Scientist: This site on an AcrR family transcriptional regulator from Actinomycetes mixes aromatic and aliphatic side chains with exposed charges. How does a nanobody cover the greasy parts while satisfying the polar ones?

The target sequence is: MASGEDSALIWTRPEPGSRRPRFTRDQIASTALAIADAEGFAAVSMRRIAADLGAGTMTLYHYVRTKDELVALMDDAIMGKVLIPDDEFPAHWYDALTVIATRTWTVLMRHPWALHSLRQAPVGPNAMRHFEQSLAALAGTDLDPPEKFALLSMVDDYVHGNVLRSAETHSAATPPPDDETAQAALRFAETQYSSGHFPHMQALFGDKDPHQVFPAHNPEARFHHGLTTLLTGAAQKLHLPRPATDAPREQID

The starting nanobody, numbered sequentially like the target, is: QVQLQESGGGLVQPGGSLRLSCAASGRLFGVLAMSWFRQAPGKEREFVATALRSFRFTFYADSVQGRFTVSRDNAKNTVYLQMNSLKPEDTAVYYCAILQYDESGELRNYWGQGTQVTVSS

Colleague: Its CDR2 supplies hydrophobic side chains and arginines that pair with target aspartates, while CDR1 and CDR3 rest against the helix carrying the target's Pro146 and Ala150. All structures and binding changes here are computed, and none is confirmed by measurement.

Scientist: Say we engineer L52V/L99S into the binder. Gain, loss, or no real change?

Colleague: A predicted loss. In the baseline, our best design so far, Leu52 in CDR2 packs against the target's Phe149, and Leu99 in CDR3 against its Pro146. The variant has no reliable pose, but shorter side chains may leave both surfaces poorly covered.

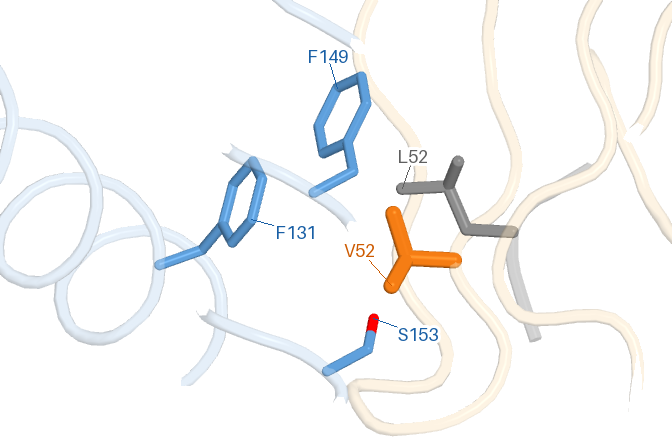
L52V near the target's Phe131, Phe149 and Ser153, with the old side chain gray, the new one orange and target residues blue. Each close-up shows one of several predicted models, with close polar atoms joined by dashes; the text counts only contacts that most of the models share.

Scientist: Does S54I/L99F leave binding intact?

Colleague: No, it is predicted to impair binding, and the placement becomes uncertain. The binder's Ser54 in CDR2 lies against the target's Ser153, where branched isoleucine may lack room. Phenylalanine could also fit Pro146 less well than leucine does.

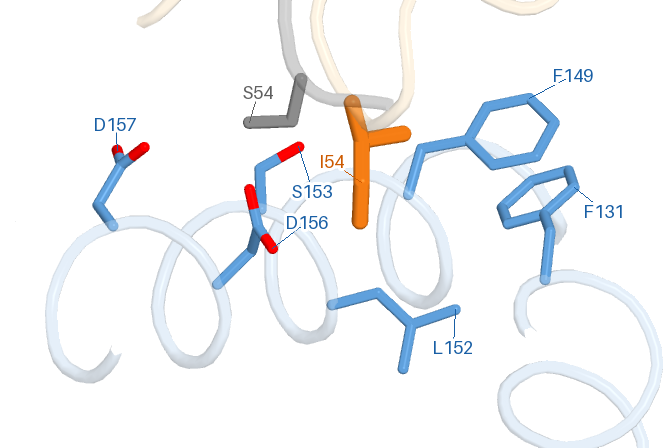
S54I beside the target's Ser153, Asp156 and Asp157.

Scientist: Is S54V/F55L tolerated without loss of affinity?

Colleague: No, predicted affinity falls. The binder's Phe55 nestles among the target's His130, Phe131, Leu152 and Asp156. With no dependable pose I can only infer that leucine fills that space less well, or that valine crowds position 54.

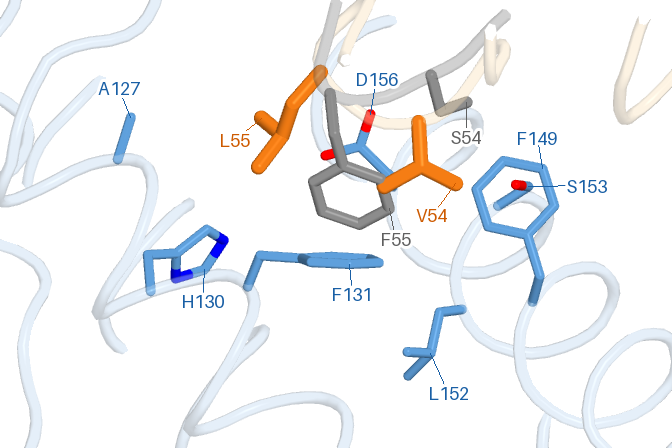
S54V/F55L laid onto the baseline pose, near the target's His130, Phe131, Leu152 and Ser153.

Scientist: Suppose we introduce F59K/L99K/L107R. Which way does binding go?

Colleague: Down, by prediction, with no settled binding mode. The binder's Phe59 in CDR2 only grazes the target's Phe131, but Leu99 and Leu107 in CDR3 cover its Pro146, and Leu107 also meets Ala150. Charged groups are probably costly to bury there.

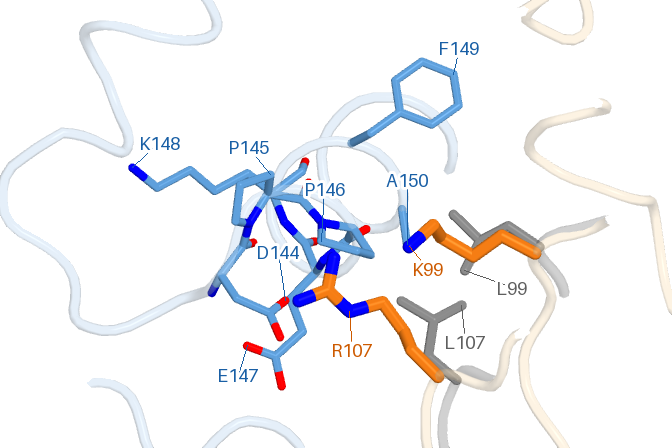
L99K and L107R laid onto the baseline pose, around the target's Pro146, Glu147 and Ala150.

Scientist: Does binding survive R53H/L99I/L107I?

Colleague: It is predicted to weaken, and no clear pose emerges. The binder's Arg53 in CDR2 forms a salt bridge with the target's Asp157, which shorter, mostly neutral histidine is unlikely to keep. The isoleucines stay hydrophobic but branch nearer the backbone, which may alter their fit on Pro146.

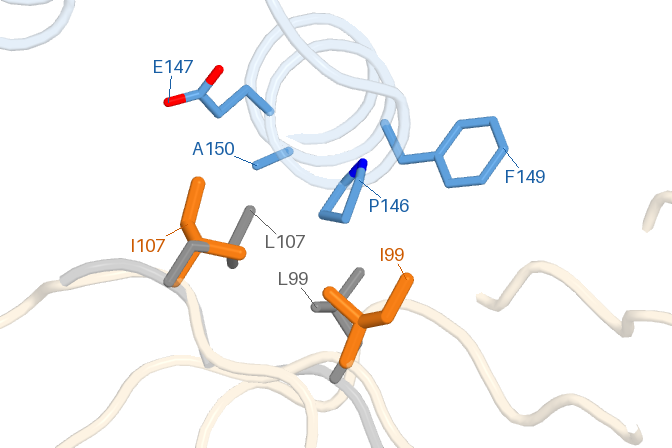
L99I and L107I near the target's Pro146, Phe149 and Ala150.

Scientist: Can the binder take F55L/L99I without losing affinity?

Colleague: No, modelled affinity drops, and the complex is again poorly defined. Both mutations preserve hydrophobicity, so shape may matter against the target's Phe131 or Pro146. Neither appears alone, so I can't apportion the blame.

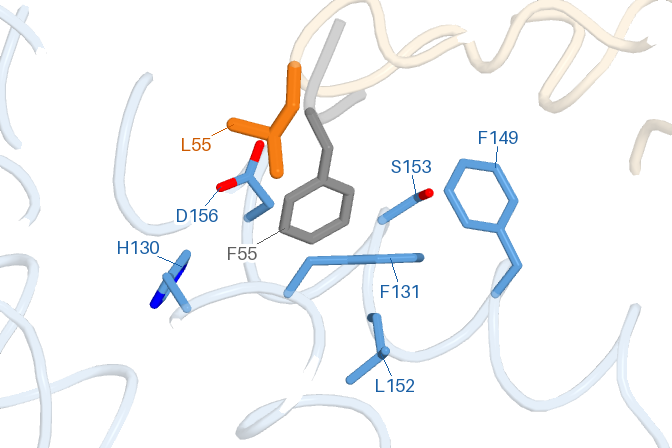
F55L laid onto the baseline pose, among the target's His130, Phe131, Leu152 and Asp156.

Scientist: What about L99M/L107R: gain, loss, or little change?

Colleague: A computed loss, without a trustworthy pose. Methionine is a fairly mild replacement for leucine against the target's Pro146, but arginine brings charge to where the binder's Leu107 covers Pro146 and Ala150. That mismatch is a plausible cause.

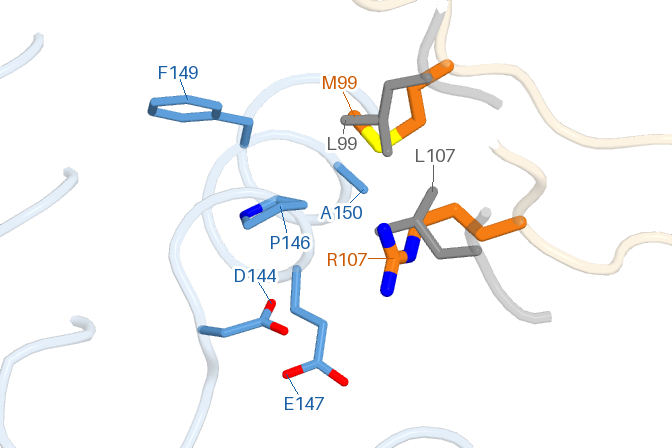
L99M and L107R near the target's Pro146, Glu147 and Ala150.

Scientist: Does R56K/F59I preserve binding?

Colleague: No, predicted binding suffers. The binder's Arg56 in CDR2 both pairs with the target's Asp75 and hydrogen bonds to its Ala121 backbone. Lysine keeps the charge but may not manage both jobs, and isoleucine removes the ring near the target's Phe131. The variant's placement is too uncertain to say more.

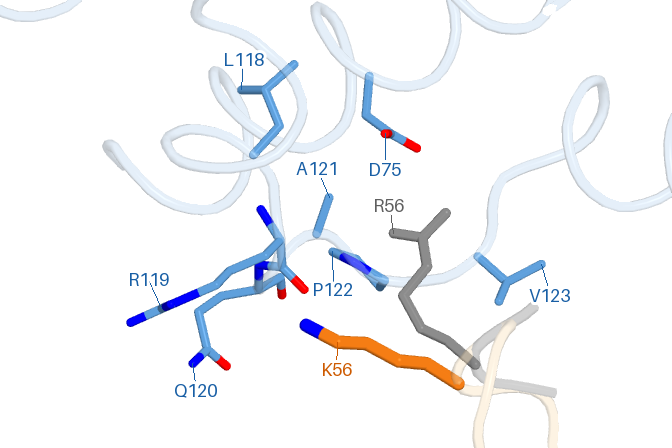
R56K laid onto the baseline pose, near the target's Asp75, Ala121 and Val123.

Scientist: Is L32I/F55Y tolerated?

Colleague: Yes, and predicted affinity even improves. The binder's Tyr55 keeps the old ring's contacts and adds a hydrogen bond to the target's Ser134, a natural partner for its hydroxyl. In CDR1, Ile32 retains the contact with the target's Ala150 and reaches its Phe149, which the binder's Phe59 now touches too. Either mutation could contribute, and both enter the baseline.

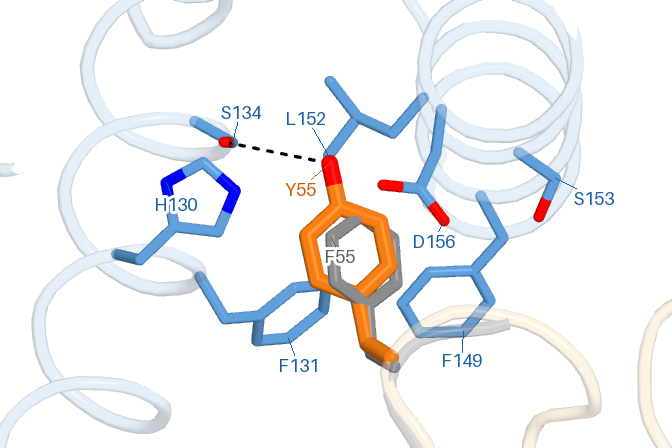
F55Y among the target's His130, Phe131, Ser134, Leu152 and Asp156.

Scientist: Say we add F57M/F59M/Q100G. What happens to binding?

Colleague: A large predicted gain, making this the baseline. In CDR2, Met57 keeps the target's Met128 and Phe131 but gives up Val123, which the binder's Arg56 now contacts. Met59 keeps the target's Phe149 but leaves Phe131. Position 100 in CDR3 has no steady contact before or after. Flexible methionines might settle more easily than rings, but the contacts don't explain a gain this size.

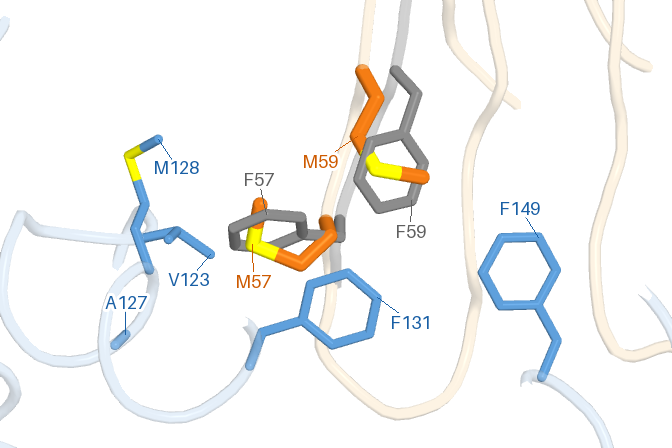
F57M and F59M near the target's Val123, Met128, Phe131 and Phe149.

Scientist: Does S54F/E106D leave binding intact?

Colleague: No, it is predicted to impair binding severely. In this baseline, Ser54 touches the target's Ser153 and Asp156 and hydrogen bonds to Asp157. Phe54 instead lies against His130, Phe131, Leu152 and Asp156, apparently competing for the space of the binder's Tyr55. The pose shifts, and Tyr55 loses the target's Phe131 and Ser134, hydrogen bond included. In CDR3, shortening Glu106 to aspartate also goes with losing the salt bridge to the target's Lys237.

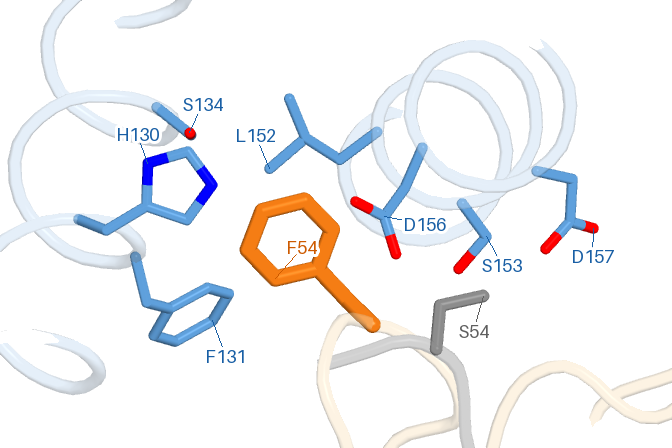
S54F near the target's His130, Phe131, Leu152 and Asp156.

Scientist: Is S54Y/R56V/L107M tolerated without loss of affinity?

Colleague: No, predicted affinity falls sharply, and no convincing pose remains. Tyrosine likely crowds position 54, and valine cannot reproduce Arg56's polar bonds to the target's Asp75 and Ala121. Methionine may also disturb the packing that Leu107 makes with the target's Pro146, Glu147 and Ala150.

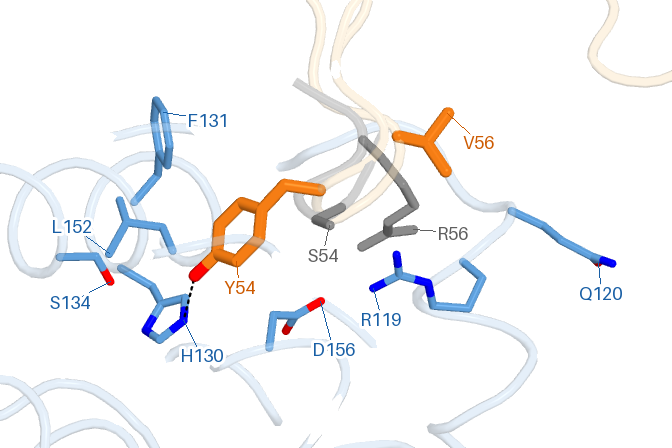
S54Y and R56V, with the target's Arg119, His130, Phe131 and Asp156.

Scientist: If we build in Y55E/R56K/L107M, is it a gain, a loss, or neither?

Colleague: A large predicted loss, with the binder's position unresolved. Glutamate replaces the Tyr55 ring with a negative charge near the target's Asp156 and hydrophobic Leu152, which is probably unfavorable. Lysine and methionine again put the contacts of the binder's Arg56 and Leu107 at risk.

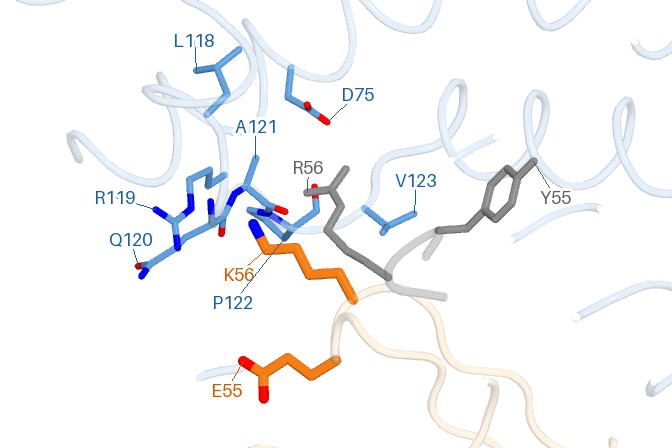
Y55E/R56K laid onto the baseline pose, in a view of the target's Asp75, Ala121 and Val123.

Scientist: Does binding hold up with V31I/S54A?

Colleague: Yes, and it is predicted to improve, so both mutations are kept. The binder's Ala54 still packs against the target's Ser153 and Asp156 but loses the hydrogen bond to Asp157, suggesting that small size matters more than the hydroxyl. Position 31 in CDR1 makes no steady contact as valine or isoleucine. The contacts leave the gain unexplained.

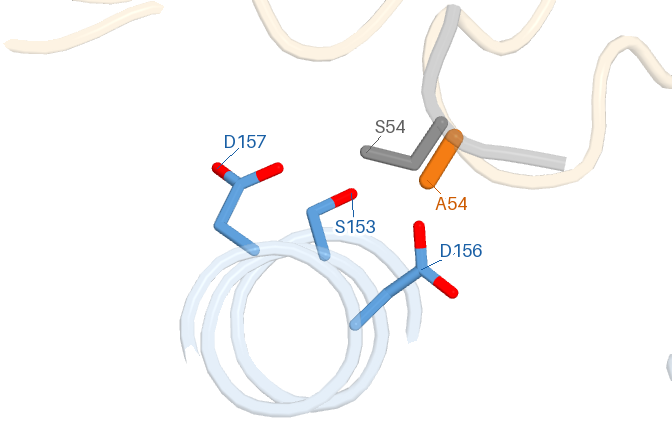
S54A beside the target's Ser153, Asp156 and Asp157.

Scientist: Which design comes out best overall?

Colleague: The one carrying V31I/L32I/S54A/F55Y/F57M/F59M/Q100G. It is predicted to bind far better than the start, with a confidently modelled interface.

Its sequence is: QVQLQESGGGLVQPGGSLRLSCAASGRLFGIIAMSWFRQAPGKEREFVATALRAYRMTMYADSVQGRFTVSRDNAKNTVYLQMNSLKPEDTAVYYCAILGYDESGELRNYWGQGTQVTVSS

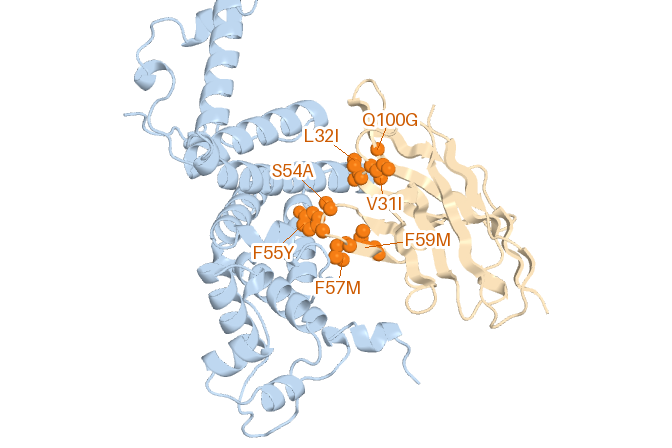
The final complex, with the target pale blue, the binder pale orange and side chains that differ from the start as orange spheres.

Scientist: So what does this target want from a binder?

Colleague: The predictions favor a CDR2 with a small residue at 54, a tyrosine at 55 reaching the target's Ser134, and arginines at 53 and 56 for its Asp157 and Asp75. The binder's Ile32, Leu52, Met57 and Met59 cover the hydrophobic surface formed by the target's Met128, Phe131, Phe149 and Ala150. In CDR3, they favor leucines at 99 and 107 over the target's Pro146, and Glu106 paired with its Lys237.

They disfavor bulk or branching at 54, losing the ring at 55, replacing either arginine, and putting charge on the leucine patch. Because every variant combines mutations, each single-position preference remains an inference.